Mutating a nanobody against a Pseudomonas LytR/AlgR family response regulator

The target is a DNA-binding LytR/AlgR family response regulator from Pseudomonas.

Target sequence: MRLKCWSRREYRELNISEFALIKAEQKYVIGVLPSGVEWFLPHKTSVEGVELAAPQFIRASRSVLVAPAHVMGVSGRSKKRVLHTTVGDYRLSRLVRLEPVMAAARSNALCL

Starting nanobody, numbered sequentially along the chain: EVQLVESGGGLVQAGGSLRLSCVASGITISGHLLAWYRQPPGNERDWVATIKNDRTAYADSVKGRFTVSRDNAKNTLYLQMNSLEPEDTATYYCWDRNYGIWGQGTLVTVSS

The two are predicted to dock like this:
Amino acid sequence: MRLKCWSRREYRELNISEFALIKAEQKYVIGVLPSGVEWFLPHKTSVEGVELAAPQFIRASRSVLVAPAHVMGVSGRSKKRVLHTTVGDYRLSRLVRLEPVMAAARSNALCL
Amino acid sequence: EVQLVESGGGLVQAGGSLRLSCVASGITISGHLLAWYRQPPGNERDWVATIKNDRTAYADSVKGRFTVSRDNAKNTLYLQMNSLEPEDTATYYCWDRNYGIWGQGTLVTVSS
């Protein structure tokens, strides 16, 4: 899934798979590259639409999708879980099953 | 034991149709995000289609030809493939995102 993304006045076509994380902030959907560089996704892009077209992303919350390769771990208890990623920490919804998330984290640790 | 088992693959002539099935056991798939992927010979595993509740998404290469569906009573995911082309030749895998599990795959061969 290739997207025409923008940052300030620059446009770049990026594959959705290049992003470590997708997040909704205010009225924008933002892709975060592994470097931490942020790009705005095309107007009318939704987190839900990305989830359906790139289902390999882990849904961390209503507003955050994370590529499995960038999952580092989970901390906290069931009411206040934090997902640790290569590009920051994010709230992990209590509705998310932990086992696939922890499996991704273990797999990534082995690839270091 | 939690399992996904694909079936319905085989040899078919170009222009033909096949219906793939993915039967889940040990889990209930209702409400899950389910997807079909395919791996052409000598290539990477590519996304084909996603279903979550009433929403679906398709890769551009199969849109209008393939239909993903589910039968929650039979705990089964389907892929109806019409107007098959030689480029559709691949091993087809079903995937449950919520459990992070794959089926073992079913081979589809499309001859010219």

Every structure and binding outcome here comes from computation rather than experiment.

The binder bearing L33F+Y99D is predicted to engage the target far less tightly than the starting nanobody, which is the current lead. In the lead, L33 in CDR1 rests against target E51 and P55, and Y99 in CDR3 lies against target R97. Phenylalanine may crowd the first site, while aspartate gives up a broad ring at the second. The variant has no reliable modelled pose, so neither idea can be checked.

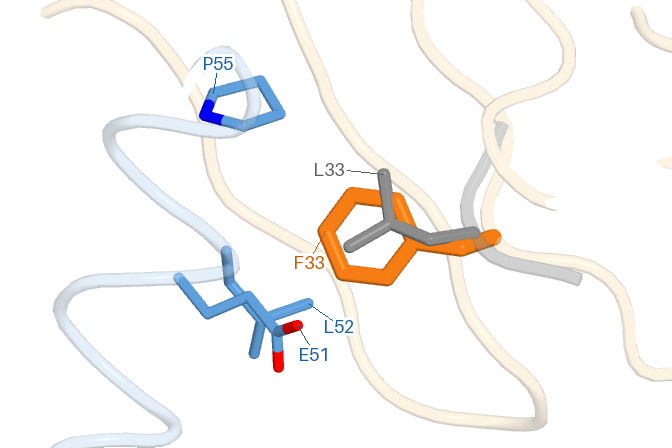
Binder mutation L33F, with the old side chain in gray, the new one in orange, and target E51, L52 and P55 in blue. Only one of the repeated predictions is pictured each time, with dashes for its possible hydrogen bonds; the description keeps to bonds found in a majority of the models.

The L33Q+G100E variant's affinity is estimated to be far lower than the current lead's. Glutamine puts a polar amide where leucine meets the ring of target P55, and glutamate adds charge where binder G100, in CDR3, only grazes target P100. Both may be poor partners for nonpolar proline, though no dependable complex emerges to show this.

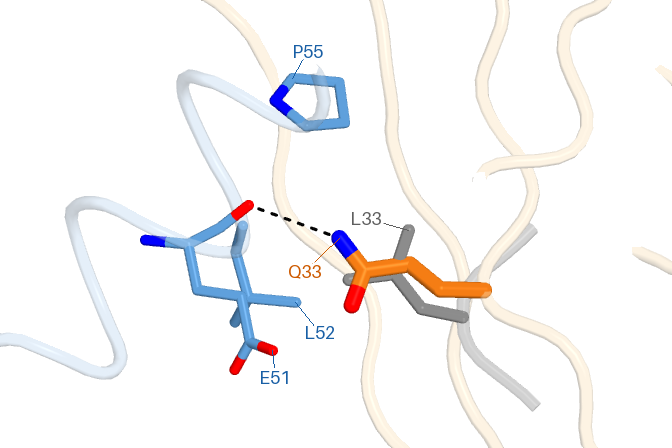
Binder mutation L33Q beside target E51, L52 and P55.

With T50I+R97H, the binder is expected to underperform the current lead by a wide margin. Binder T50 in CDR2 touches target L52 and hydrogen bonds to its backbone, while binder R97 in CDR3 forms a salt bridge with target E51. The new contacts are uncertain, but isoleucine has no hydroxyl and histidine is shorter and mostly neutral, so both polar links are plausibly lost.

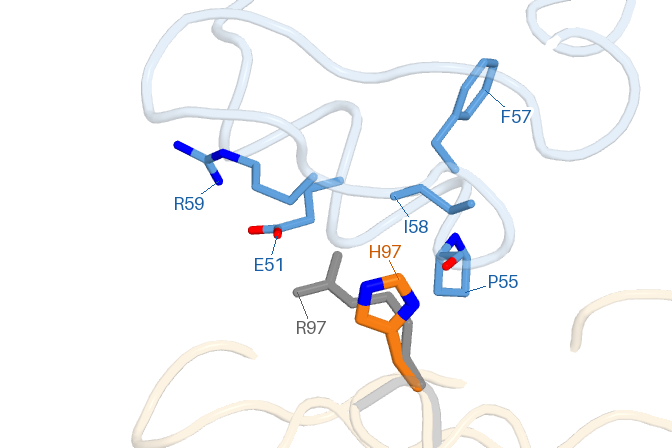
Binder mutation R97H, overlaid on the earlier pose, with target E51, P55, F57, I58 and R59.

The binder carrying L33K+K52R is modelled to hold the target much more weakly than the current lead does. Binder K52 in CDR2 pairs with target E51 but also sits near the positive target R59. A bulkier arginine, plus a lysine in place of nonpolar L33, could worsen that repulsion and spoil the packing on target P55. Without a trustworthy pose, this remains an inference.

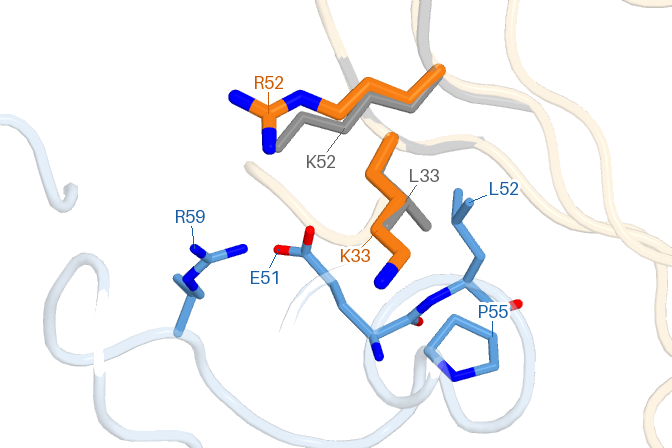
Binder mutations L33K+K52R, overlaid on the earlier pose, with target E51, L52, P55 and R59.

For T50V+G100Y, estimated affinity is close to that of the current lead, and the mutations are not kept. Valine still touches target L52 but loses the backbone hydrogen bond. Where glycine offered almost nothing, binder Y100 lies against target I58 and P100 and hydrogen bonds to the backbone of target R59.

The binder also shifts. Its framework Y37 now bonds to the target L52 backbone, and its W47 trades target A53 for L52. Binder L33 leaves target E51 and P55, and binder R97 comes near the like charge of target R59. The gains and losses seem to cancel.

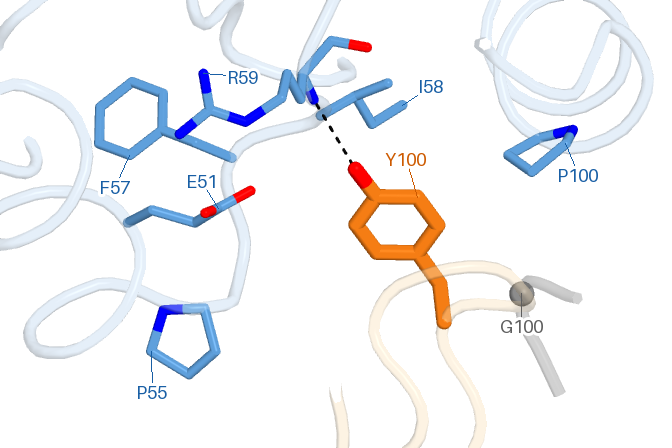
Binder mutation G100Y among target E51, P55, F57, I58, R59 and P100.

With A57Y+Y99I, the binder is predicted to fall far behind the current lead. The small A57 in binder CDR2 sits against target L52, where a tyrosine may not fit. Isoleucine meanwhile removes the aromatic face next to target R97. The variant cannot be placed with confidence, and either mutation could be responsible.

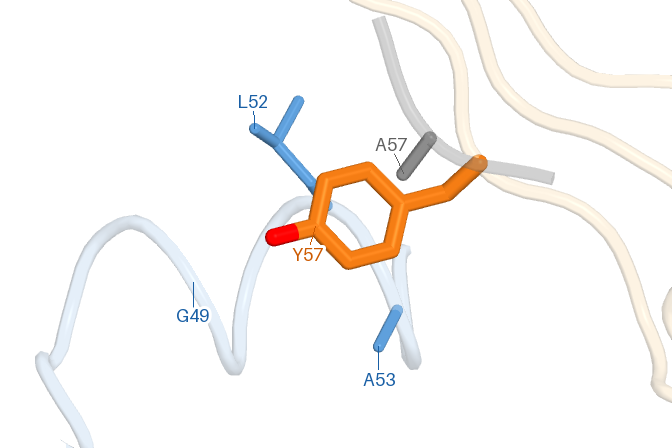
Binder mutation A57Y near target G49, L52 and A53.

The binder bearing A57Y+R97Q is computed to engage the target far less tightly than the current lead. It again brings a large ring to the alanine site beside target L52, and neutral glutamine cannot reproduce the salt bridge from binder R97 to target E51. Crowding and lost charge pairing are both reasonable guesses, with no settled pose to separate them.

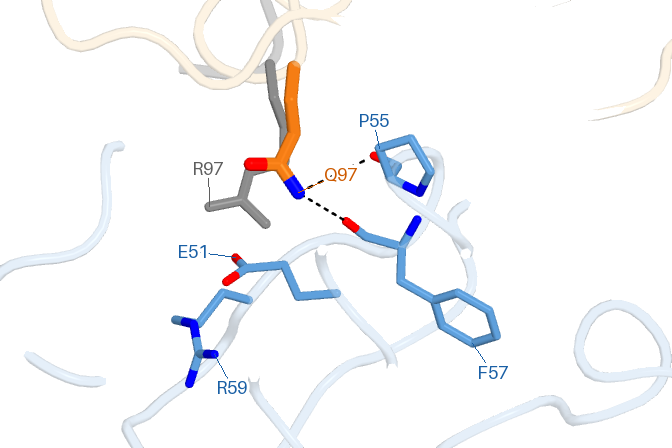
Binder mutation R97Q with target E51, P55, F57 and R59.

The T50V+Y99D variant's affinity is estimated to be lower than the current lead's. This design docks differently: binder V50 touches target M72 instead of L52, and D99 finds no lasting partner. Aspartate might look like a natural match for target R97, which the tyrosine lay against, but no steady salt bridge appears. Losing the hydroxyl and the ring together may leave too little to hold the original orientation.

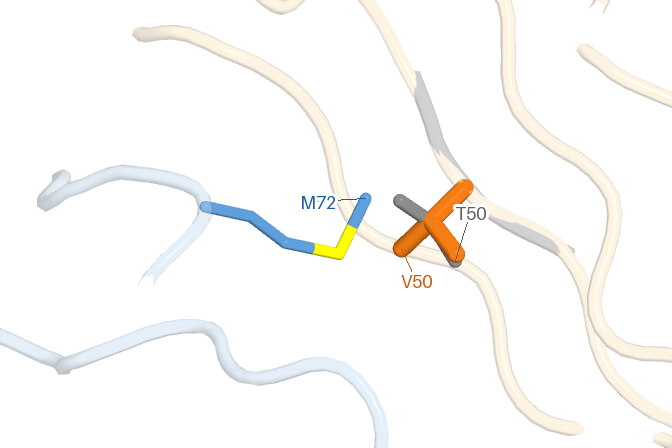
Binder mutation T50V beside target M72, with the old binder overlaid on the new pose.

With L33S+N98F, the binder is expected to do much worse than the current lead, and its position on the target is unresolved. Serine is probably too small and polar to replace leucine against target E51 and P55. Binder N98 in CDR3 has a backbone hydrogen bond to target R97, which phenylalanine could in principle keep, although its bulk might disturb the loop.

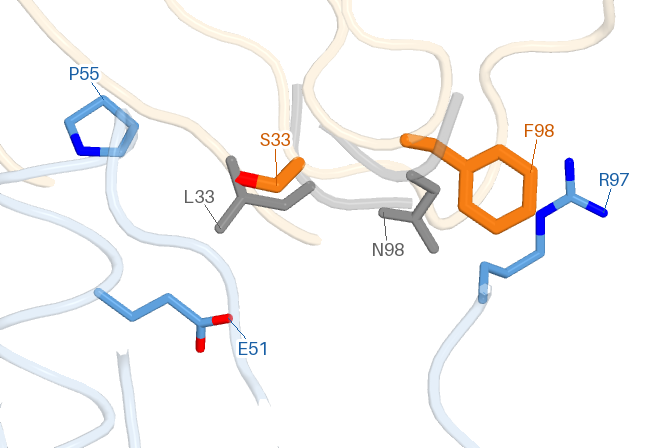
Binder mutations L33S+N98F with target E51, P55 and R97.

The binder carrying N98M+Y99D is predicted to bind far more loosely than the current lead. Both replaced residues contact target R97, one through a backbone hydrogen bond and the other through packing. Changing them together may unseat this stretch of CDR3, but there is no credible complex from which to read new contacts.

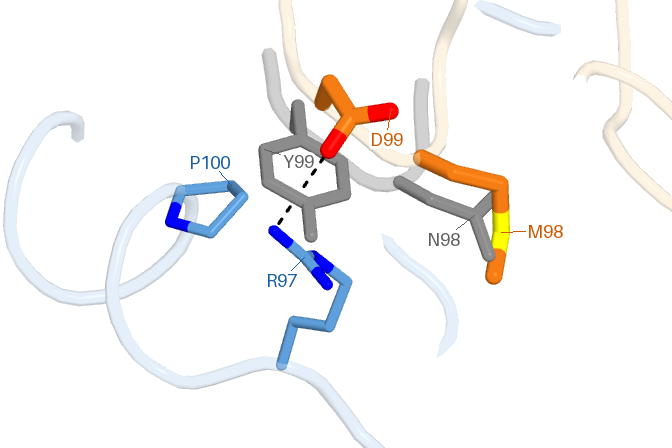
Binder mutations N98M+Y99D near target R97 and P100.

Estimated affinity for T50V+N98E is far below that of the current lead, with no reliable docking. Valine lacks the threonine hydroxyl that probably bonds to the target L52 backbone, and glutamate adds negative charge near target R97. Since T50V broke even alongside G100Y, its partner mutation seems to matter. Perhaps the tyrosine supplied compensation that glutamate does not.

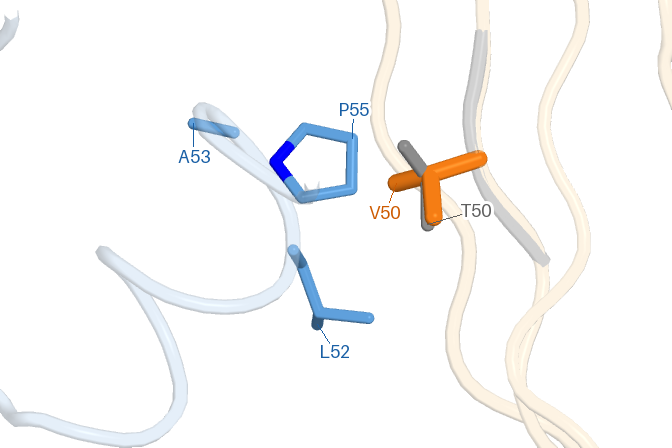
Binder mutation T50V, overlaid on the earlier pose, with target L52, A53 and P55.

With L33F+R55W, the binder is modelled to underperform the current lead heavily. In the lead, the flexible R55 of CDR2 leans on target L52, while L33 covers neighbouring target E51 and P55. Two rigid aromatic side chains may be too much for this patch at the end of a helix, though the variant's placement is too uncertain to show a clash.

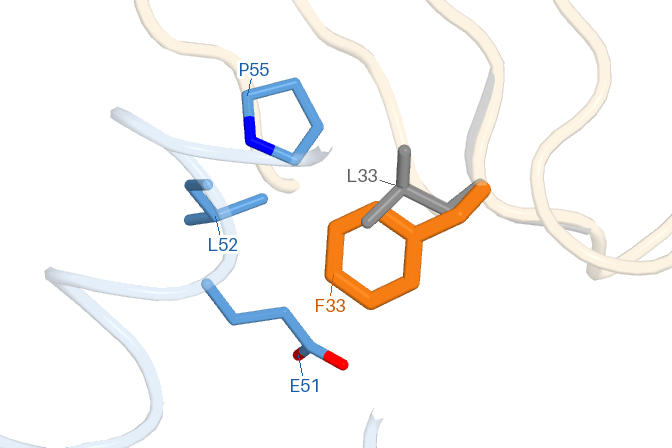
Binder mutation L33F, overlaid on the earlier pose, with target E51, L52 and P55.

The binder bearing N98E+G100L is predicted to engage the target more tightly than the current lead does, and it takes over as lead with both mutations carried forward. Binder E98 keeps the backbone hydrogen bond to target R97, and L100 now presses against target P100, which glycine only brushed. The added nonpolar contact is a plausible source of the gain. Glutamate may also suit the nearby arginine, although no salt bridge is modelled, and neither mutation is tested alone.

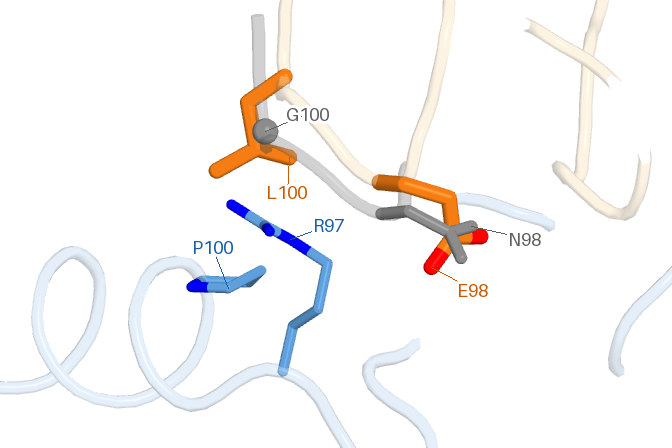
Binder mutations N98E+G100L near target R97 and P100.

The A35M+R55Y variant's affinity is estimated to be far lower than that of the current lead. Binder A35 in CDR1 only just reaches target P55, but a light contact need not mean there is room for methionine. Tyrosine, like tryptophan earlier, puts a ring in place of the flexible arginine beside target L52. No convincing pose emerges, so the cause stays open.

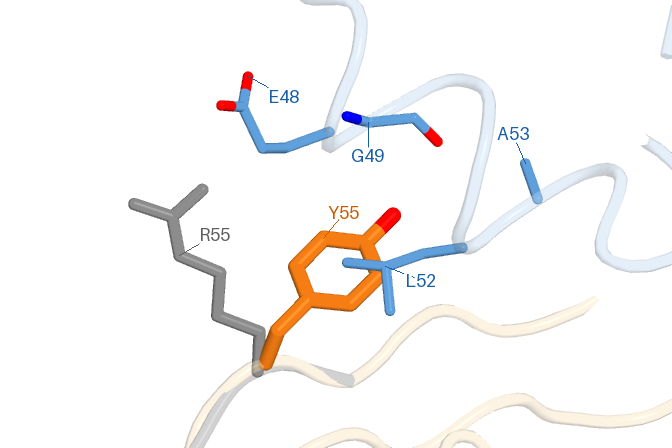
Binder mutation R55Y, overlaid on the earlier pose, with target E48, G49, L52 and A53.

With W95F+Y99V, both in CDR3, the binder is predicted to outperform the current lead. It becomes the new lead, retaining N98E+G100L. Binder W95 rested on target P55, whereas the smaller F95 meets target Q56. Binder Y99 had no stable contact in the outgoing lead, and V99 merely brushes target E99.

Elsewhere, binder A35 and Y37 now close onto target P55, and Y37 hydrogen bonds to target Q56, while binder E98 loses its backbone bond to target R97. The smaller ring may let the target loop settle closer to the nanobody, but the credit belongs to the pair.

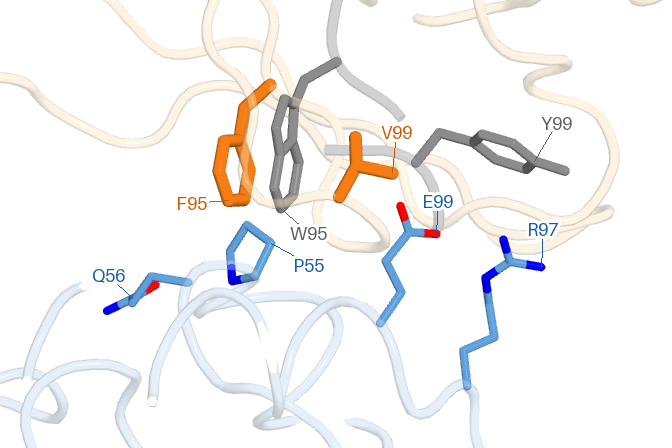
Binder mutations W95F+Y99V with target P55, Q56, R97 and E99.

The binder carrying T50F+A57M is expected to grip the target far less tightly than the current lead. Binder T50 and A57 are both small residues touching target L52. Enlarging both probably overfills that space, and phenylalanine has no hydroxyl to offer the L52 backbone. The prediction yields no firm arrangement for the new side chains.

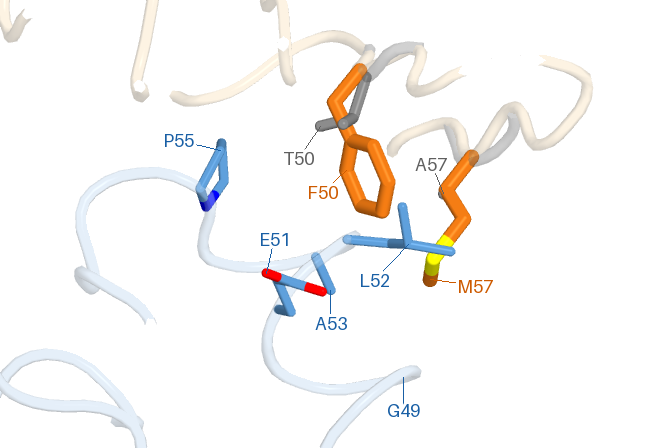
Binder mutations T50F+A57M, overlaid on the earlier pose, with target G49, E51, L52, A53 and P55.

For E98G+L100F, affinity is estimated to be much lower than the current lead's, and the binding mode is undetermined. In the lead, E98 lies along target R97, and L100 nestles among target I58, P100 and A104. Glycine removes a side chain and may loosen CDR3, while phenylalanine changes the shape presented to the nonpolar patch. Tyrosine was accommodated at binder position 100 in an earlier, shifted pose, so ring size alone is not a sufficient explanation.

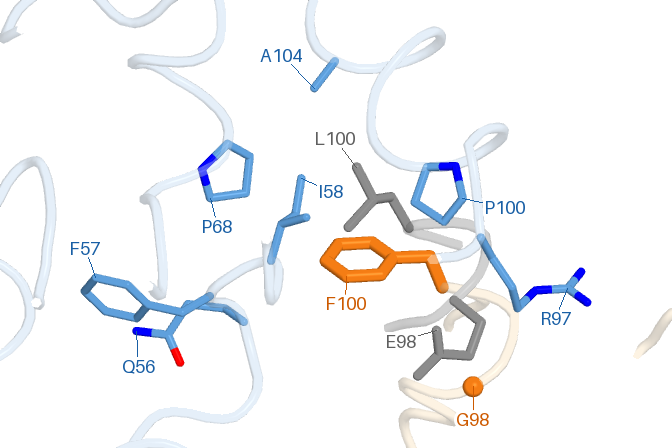
Binder mutations E98G+L100F with nearby target residues, including I58, R97, P100 and A104.

The best design overall is W95F+N98E+Y99V+G100L. It is predicted to bind far better than the starting nanobody, with moderate confidence in the modelled interface.

Final sequence: EVQLVESGGGLVQAGGSLRLSCVASGITISGHLLAWYRQPPGNERDWVATIKNDRTAYADSVKGRFTVSRDNAKNTLYLQMNSLEPEDTATYYCFDREVLIWGQGTLVTVSS

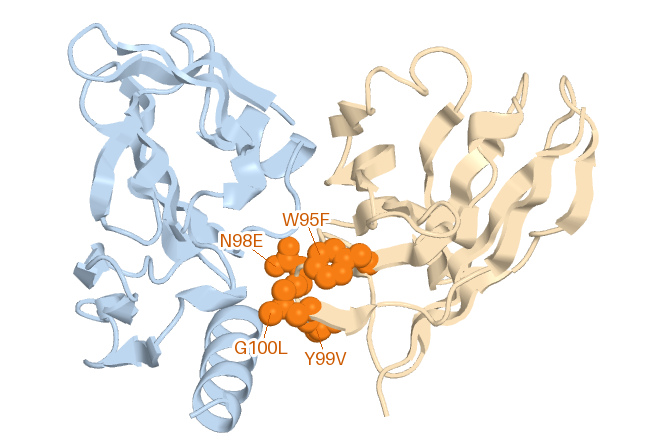
The whole final complex, with the target in pale blue, the binder in pale orange and the side chains that differ from the start as orange spheres.

The predictions favor a binder that fits closely around target E51, L52, P55 and Q56. Around target P55, that means binder L33, a small A35 and the framework aromatics Y37 and W47, with F95 and a Y37 hydrogen bond engaging target Q56. Target L52 appears to suit a small hydrogen-bonding residue at binder position 50 and alanine at 57. Positive side chains meet the acidic helix, with binder K52 and R97 pairing with target E51 and binder R55 with target E48. Binder R97 also bonds to the backbone of target F57.

At the neighbouring patch, the predictions favor a nonpolar side chain such as leucine at binder position 100, reaching target I58, P100 and A104, together with binder E98 against target R97. Binder position 99 contributes little direct contact in the final model.

They disfavor designs that replace binder L33 or R97, put aromatics at position 55, or add bulk at 35, 50 or 57. Because every mutation came in a pair, these are cautions drawn from combinations. The best predicted binding comes from keeping the salt bridges and small central residues while adjusting the CDR3 side chains around them.